Student: How can a nanobody grip a patch made mostly of loops, where greasy, polar and charged side chains lie close together? The target is a Rieske domain-containing protein from Actinomycetes.

Target sequence: MPWIRACAGGELEEGDAVVVPSEPPVALFHSDGEYHATADTCTHGQFSLADGFVEEAVVECALHSAKFCLRTGKALTLPATEPLRTFPVRVEDGEVYVEIDDAMIKEPVS

Starting nanobody: EVQLVESGGGLVQAGGSLRLSCVASGIDIEDHTLAWYRQPPGNERDWVATIEEEEPYYADSVKGRFTVSRDNAKNTLYLQMNSLEPEDTATYYCWDYDNDIWGQGTLVTVSS

Predicted starting complex, target first:
Amino acid sequence: MPWIRACAGGELEEGDAVVVPSEPPVALFHSDGEYHATADTCTHGQFSLADGFVEEAVVECALHSAKFCLRTGKALTLPATEPLRTFPVRVEDGEVYVEIDDAMIKEPVS
Amino acid sequence: EVQLVESGGGLVQAGGSLRLSCVASGIDIEDHTLAWYRQPPGNERDWVATIEEEEPYYADSVKGRFTVSRDNAKNTLYLQMNSLEPEDTATYYCWDYDNDIWGQGTLVTVSS
């Protein structure tokens, strides 16, 4: 499974997120001095979690205020009941990487 | 038979404390995500607190006053409620996220 470079170490500030260009999209979060990667699409509704509110390793979807644990992907409050998929994160040589499936890599369509 | 049973509710004066218990039977709650919700009279059910693994999470309205915890050996979820206010009056329910099961509720009445 390939590792995709998401950002430079230190480039993503505390409480911020970036979308990794995958299909489906993956969000990388920086919270409490750690990086976390999850599916970017809220399981309750079609909304980007990278645009949500992040605090204390929790992301809140802006659409319906469902909260998810960034460490485990588990839904913490209704209306969400399905977990987010989580992805491994690795920091190497000052760069932040996320491991995704081969099938998630966006490729040019001829 | 799988069920969650809340207890510990009652009448208490404003400023007082109560501890609610939610005993699970027929399932093992270890490592489950468990939550407390409350339904004030005539209103919708509101989130109060969640415990995921051993990490607690709280609604802003109860932060600093309520403490959620679990005792896996007793298969029990707790809610310690301090500095109670009349606005905390509600039926309190426990919820097991992993099994999508609710308890029957325990009534808390906080008098002024």

Tutor: Every structure and outcome here is a model's prediction, plausible but untested. Numbering runs sequentially along each chain, not by an antibody scheme. Each candidate carries changes to the nanobody and is compared with the reference, the best design so far. Initially that is the starting sequence, which the model cannot place reliably on the target.

Student: Then Thr50, in CDR2, has no known partner. Is Thr50Val worth pursuing?

Tutor: No, it is predicted to bind worse. Valine keeps threonine's shape without the hydroxyl, which may matter, but the placement remains uncertain.

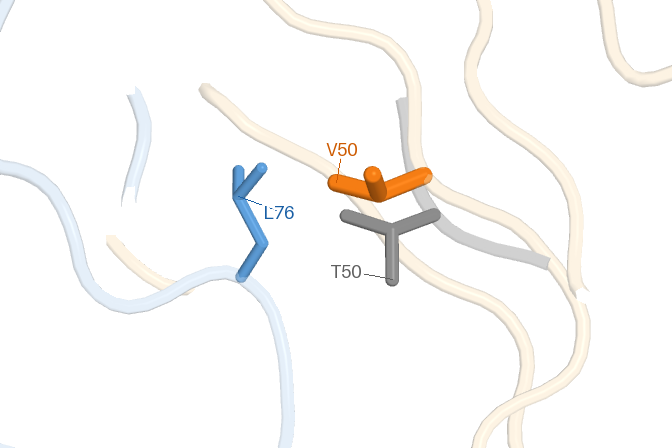
Thr50Val near target Leu76, with the old side chain gray, the new one orange and the target blue. Each close-up shows one of several predicted models, with close polar atoms joined by dashes; the description keeps to bonds found in a majority of the models.

Student: Tyr57, also in CDR2, has no settled contacts either. Is Tyr57Arg a poorer binder?

Tutor: Yes, poorer in the model. A flexible cation replaces an aromatic ring, but no dependable pose emerges to explain the loss.

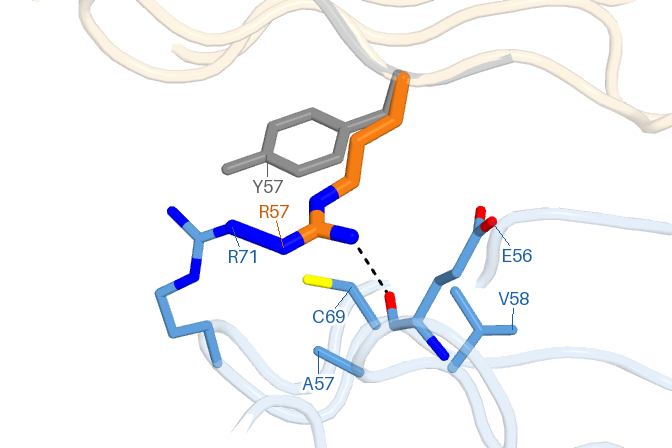
Tyr57Arg near target Val58, Cys69 and Arg71, with the old binder laid onto the new pose.

Student: Back at the unplaced Thr50, what is the verdict on Thr50Met?

Tutor: Detrimental, by prediction. Methionine is longer and has no hydroxyl, though with the binding mode unresolved, either explanation is a guess.

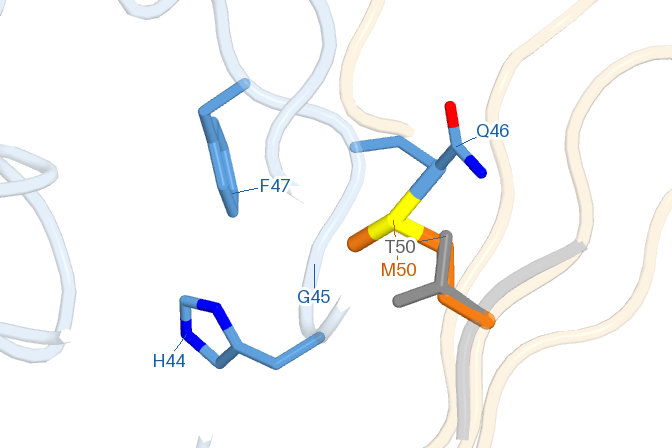
Thr50Met near target His44, Gln46 and Phe47, with the old binder laid onto the new pose.

Student: Tyr97, in CDR3, also lacks an established partner. Is Thr50Gln + Tyr97Phe likely to make the binder stickier?

Tutor: No, likely less sticky, and still without a reliable pose. Two side chains change together, so neither can be singled out.

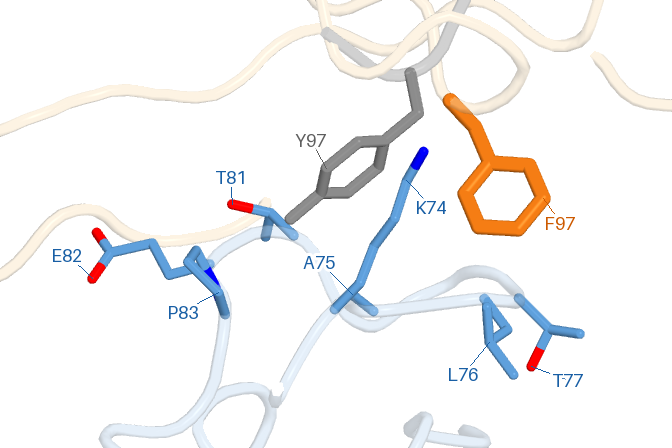
Tyr97Phe, from the double change, near target Lys74, Leu76 and Thr81.

Student: Asp31, in CDR1, has no known contact. Does Asp31Ser gain or lose affinity?

Tutor: Neither, as computed. Removing this charge leaves the placement unresolved, and we keep the starting reference.

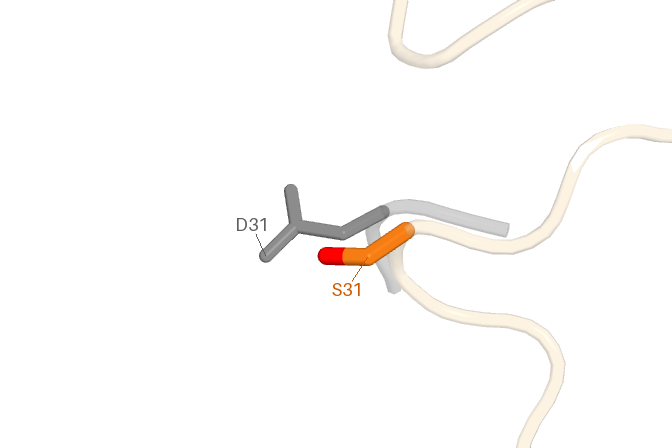
Asp31Ser, with no target residue close enough to draw.

Student: Is Tyr57Met, at that still unplaced tyrosine, worth pursuing?

Tutor: No, predicted binding is worse. The pose stays uncertain, but a flexible greasy chain is apparently no substitute for the ring.

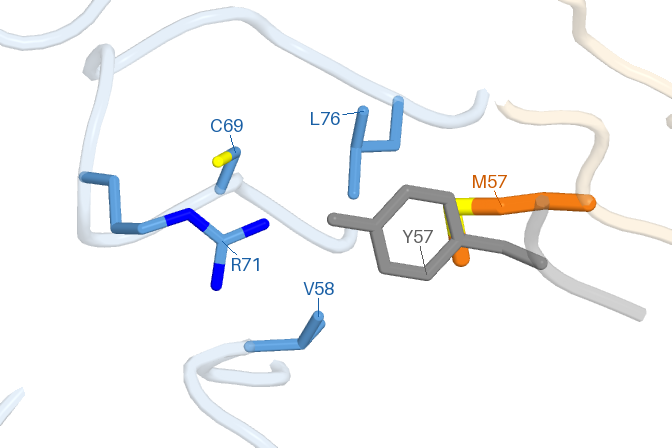
Tyr57Met near target Val58, Cys69, Arg71 and Leu76.

Student: Glu52, in CDR2, has no defined contacts. Is Glu52His a poorer binder?

Tutor: No, it is predicted to be better, and it becomes the reference. A credible pose appears, with His52 nestled against target Cys69, Thr72, Lys74 and Leu76 and hydrogen-bonded to Thr72. A compact ring that can both pack and hydrogen-bond probably suits this partly greasy spot better than a carboxylate.

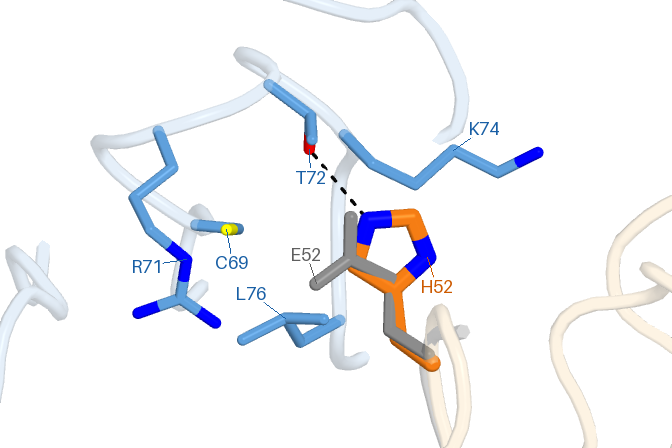
Glu52His among target Cys69, Thr72, Lys74 and Leu76.

Student: Now Tyr57 rests on target Val58 and Leu76 and hydrogen-bonds to Arg71. What is the verdict on Tyr57Gly?

Tutor: Strongly detrimental in the model, and the pose becomes unreliable. Glycine presumably leaves those two hydrophobic side chains uncovered.

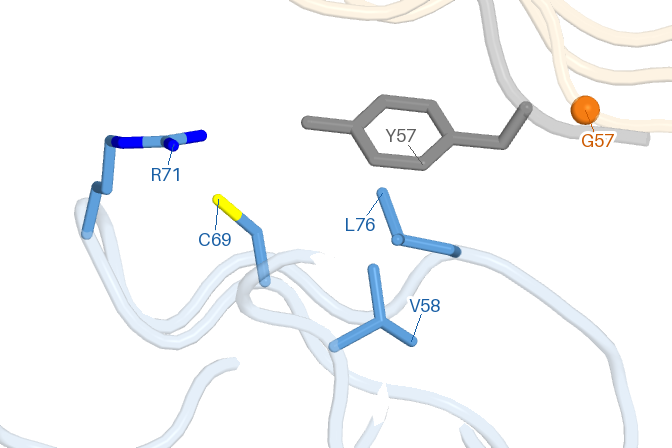
Tyr57Gly near target Val58, Arg71 and Leu76.

Student: Glu55, in CDR2, only grazes target Arg71, and Asp100, in CDR3, has no steady partner. Is Glu55Asp + Asp100Leu likely to be stickier?

Tutor: Yes, likely stickier, and both changes enter the reference. Asp55 forms a salt bridge with target Arg71, while Leu100 leans on target Thr81. The binder's Tyr97 also shifts, leaving target Lys74 and Thr81 to pack on Leu76 and hydrogen-bond to the backbone of Leu76 and Thr77. Any of these could contribute.

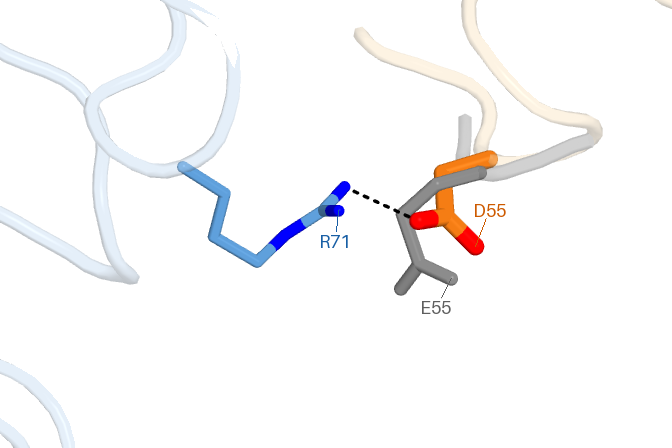
Glu55Asp, from the double change, beside target Arg71.

Student: Tyr97 now lies along target Leu76, Thr77 and Leu78, hydrogen-bonding to the backbone of each. Does Tyr97Arg gain or lose affinity?

Tutor: It loses a great deal of predicted affinity, and no trustworthy pose remains. Arginine offers hydrogen bonds, but its charge probably sits badly on a leucine-rich stretch that suits a ring.

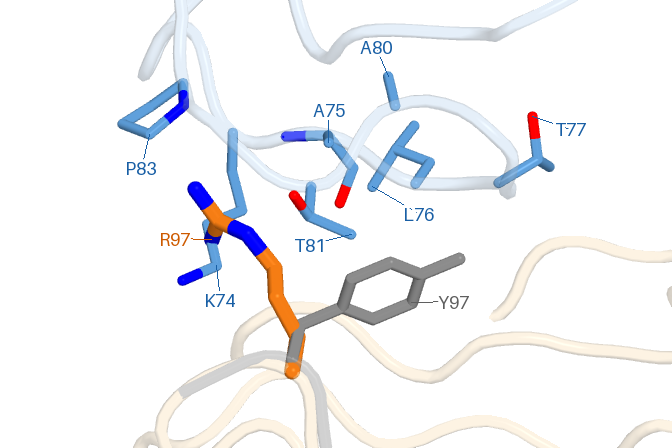
Tyr97Arg laid onto the earlier pose, near target Lys74, Leu76 and Thr77.

Student: Thr50 touches target Leu76 and hydrogen-bonds to its backbone. Is Thr50Ile worth pursuing?

Tutor: No, it is predicted to bind far worse, with no stable placement. Isoleucine cannot make that bond and adds bulk. Together with valine and methionine, it suggests that this position needs its small polar side chain.

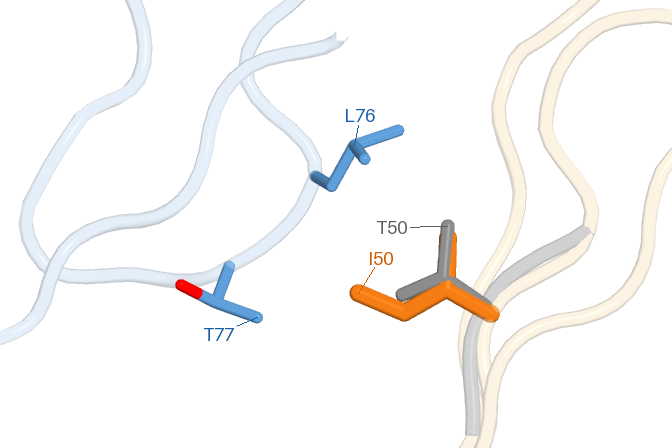
Thr50Ile laid onto the earlier pose, near target Leu76 and Thr77.

Student: Thr33, in CDR1, packs against target Lys74. Is Thr33Asn a poorer binder?

Tutor: Yes, much poorer by prediction. Asn33 hydrogen-bonds to the backbone of target Ala75 but gives up the lysine contact. Threonine's compact fit may be worth more than the new bond, although the contacts hardly explain so large a drop.

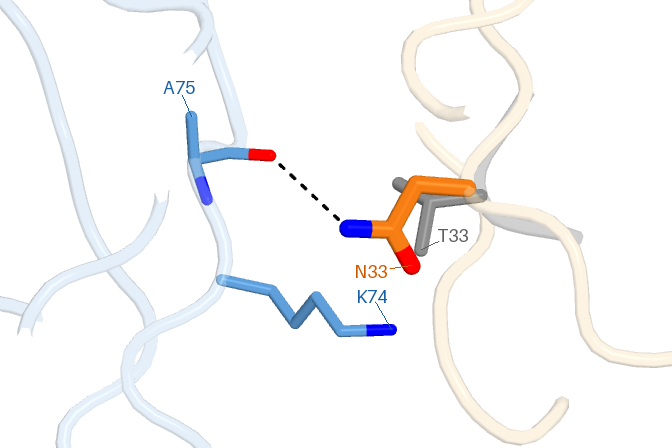
Thr33Asn beside target Lys74 and Ala75.

Student: Asp98, in CDR3, forms a salt bridge with that same lysine. What is the verdict on Asp98Ser?

Tutor: Severely detrimental, as modelled, and the binder no longer settles in place. Serine is polar but neutral, so the charge itself probably matters.

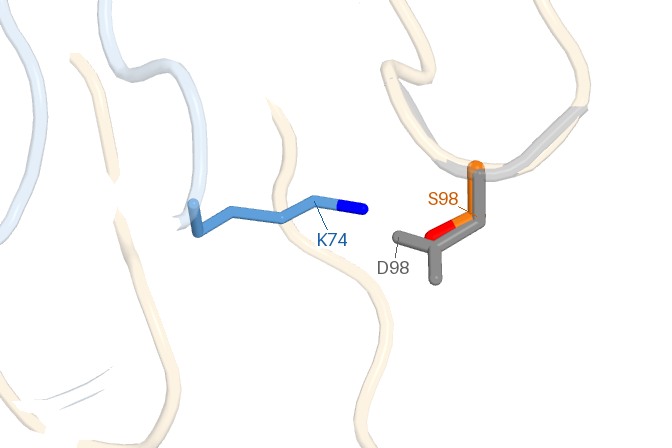
Asp98Ser laid onto the earlier pose, near target Lys74.

Student: In this reference, Tyr57 still covers target Val58 and Leu76. Is Tyr57Asp likely to be stickier?

Tutor: No, likely far less sticky, with no convincing pose. A short, charged group is a poor cover for hydrocarbon. Arginine, methionine and glycine also fall short here, which points to the broad aromatic ring.

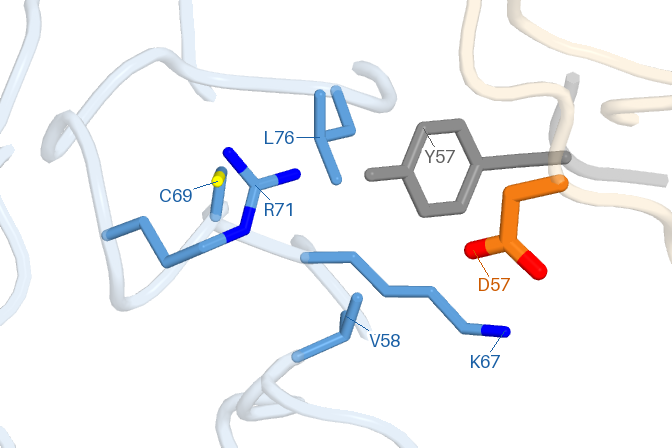
Tyr57Asp near target Val58, Arg71 and Leu76.

Student: Asp55 pairs with target Arg71. Does Asp55Val gain or lose affinity?

Tutor: Neither appreciably, in the prediction, so Asp55 stays. Valine merely brushes the arginine, making that salt bridge look dispensable. This hints that the earlier double change owes more to Leu100, though that change is never tested alone.

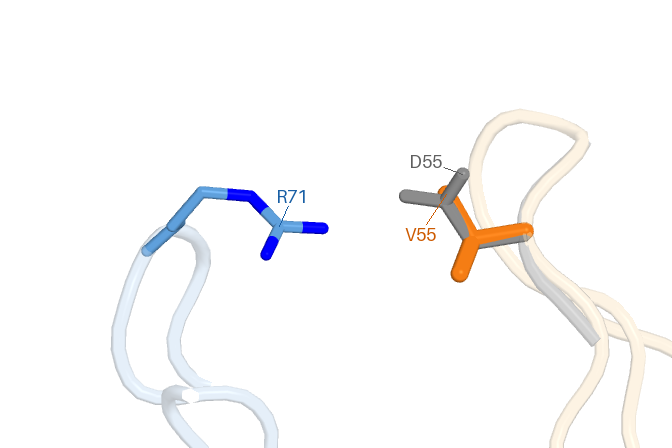
Asp55Val beside target Arg71.

Student: Returning to Asp98 and its bridge to target Lys74, is Asp98Lys worth pursuing?

Tutor: No, predicted binding is far worse and the pose is lost. As with serine, the attraction disappears, and here two positive charges would probably face each other too.

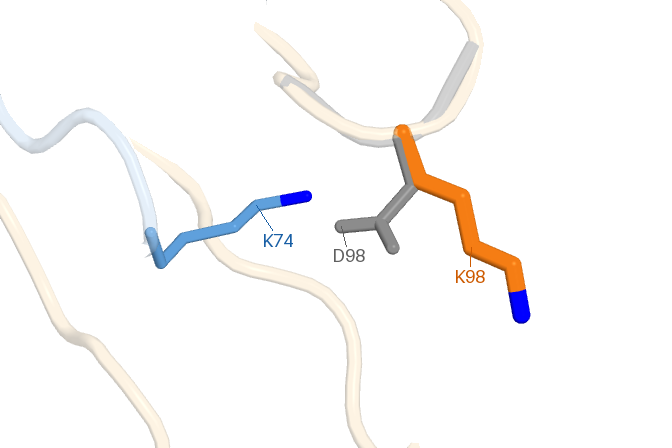
Asp98Lys laid onto the earlier pose, near target Lys74.

Student: Thr50 bonds to the backbone of target Leu76, and Tyr97 to that of Leu76 through Leu78, each packing there too. Is Thr50Val + Tyr97Trp a poorer binder?

Tutor: Yes, the model finds it poorer. Trp97 spreads over the target from Lys74 to Leu78, plus Ala80 and Thr81, keeping a backbone bond to Leu76. But Val50 scarcely reaches Leu76, and the binder's Trp95 and Leu100 lose their hold on target Leu78 and Thr81, respectively. The larger ring may crowd its neighbours, yet Thr50Val is unfavorable alone in the starting design, so tryptophan cannot simply be blamed.

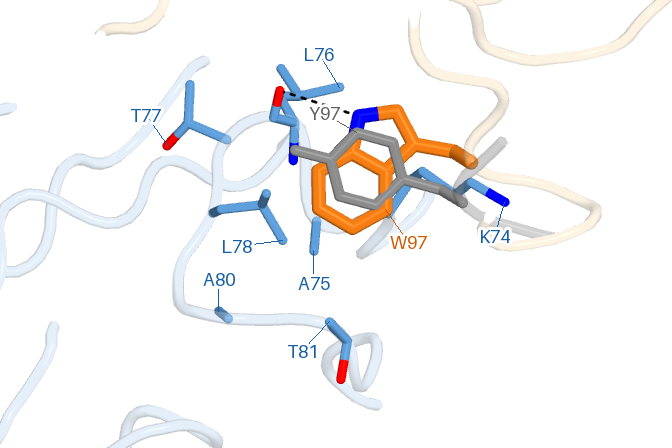
Tyr97Trp, from the double change, along target Lys74 to Leu78, Ala80 and Thr81.

Student: With Tyr97 packing on and bonding to target Leu76 through Leu78, what is the verdict on Tyr97Phe alone?

Tutor: Beneficial, by prediction, and it becomes the reference. Phe97 lacks those hydrogen bonds but packs along target Ala75, Leu76, Thr77 and Leu78. The ring seems to be what counts, and without a hydroxyl to accommodate, it may lie more comfortably. Its earlier pairing with Thr50Gln, in a different background, shows no such benefit.

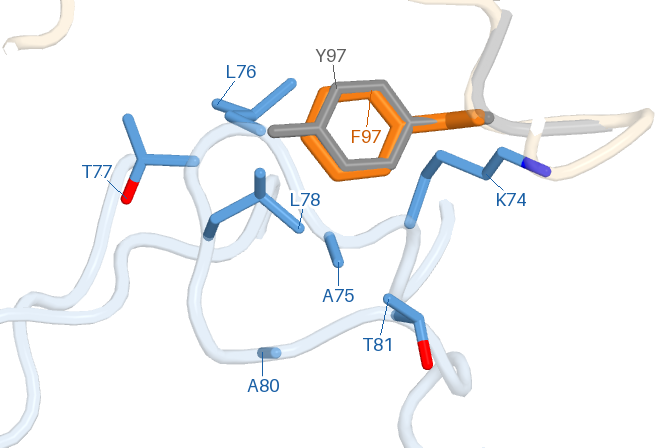
Tyr97Phe along target Ala75, Leu76, Thr77 and Leu78.

Student: Thr33 still sits against target Lys74. Is Thr33Trp likely to be stickier?

Tutor: No, likely much less sticky, and the placement becomes uncertain. Tryptophan is probably too large. Since asparagine also does badly, the position seems to need threonine's particular shape.

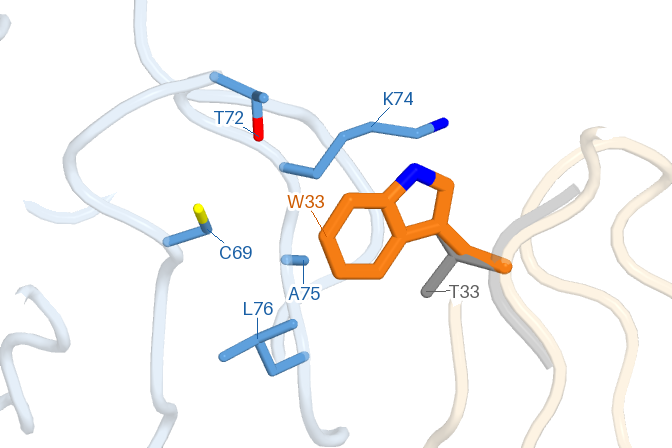
Thr33Trp near target Thr72, Lys74 and Leu76.

Student: Which design comes out best overall?

Tutor: The one carrying Glu52His + Glu55Asp + Tyr97Phe + Asp100Leu. It is predicted to bind far better than the start, with a well-defined modelled interface.

Final sequence: EVQLVESGGGLVQAGGSLRLSCVASGIDIEDHTLAWYRQPPGNERDWVATIHEEDPYYADSVKGRFTVSRDNAKNTLYLQMNSLEPEDTATYYCWDFDNLIWGQGTLVTVSS

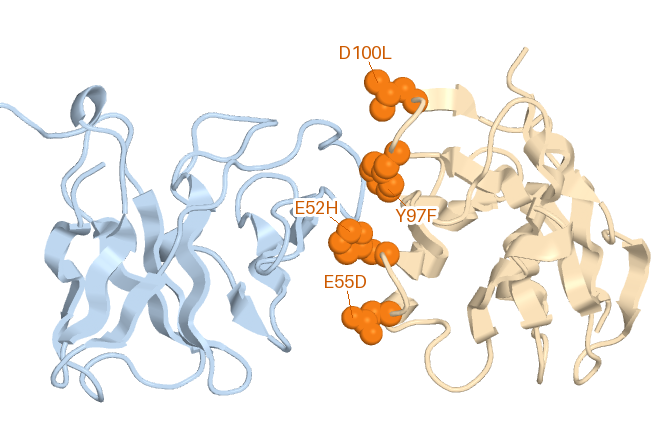
The final complex, with the target pale blue, the binder pale orange and the side chains that differ from the start as orange spheres.

Student: So what does this target want from a binder?

Tutor: The predictions favor covering the target's loop from Lys74 to Leu78 with rings and a few well-placed polar groups. Target Leu76 is central, meeting the binder's Thr50, His52, Tyr57 and Phe97. Position 50 favors a small hydroxyl side chain that reaches the backbone, 52 a ring that also hydrogen-bonds to target Thr72, 57 an aromatic cover for target Val58, and 97 a nonpolar ring. Target Lys74 calls for an acid at 98 and compact threonine at 33.

Around that core, the binder's Tyr37, Trp95 and Trp102 pack on target Leu78, Trp47 meets target Lys67 and Thr77, and Glu53 pairs with target Arg71, though no candidate tests these. Leu100 on target Thr81 may help, while the acid at 55 appears optional.

The predictions argue against removing the ring at 57, putting arginine at 97, making 50 greasy, enlarging 33, and neutralizing or reversing the charge at 98. They also caution against prizing every polar contact, since Asn33 gains a hydrogen bond and fares worse, while Phe97 gives up its hydrogen bonds and fares better.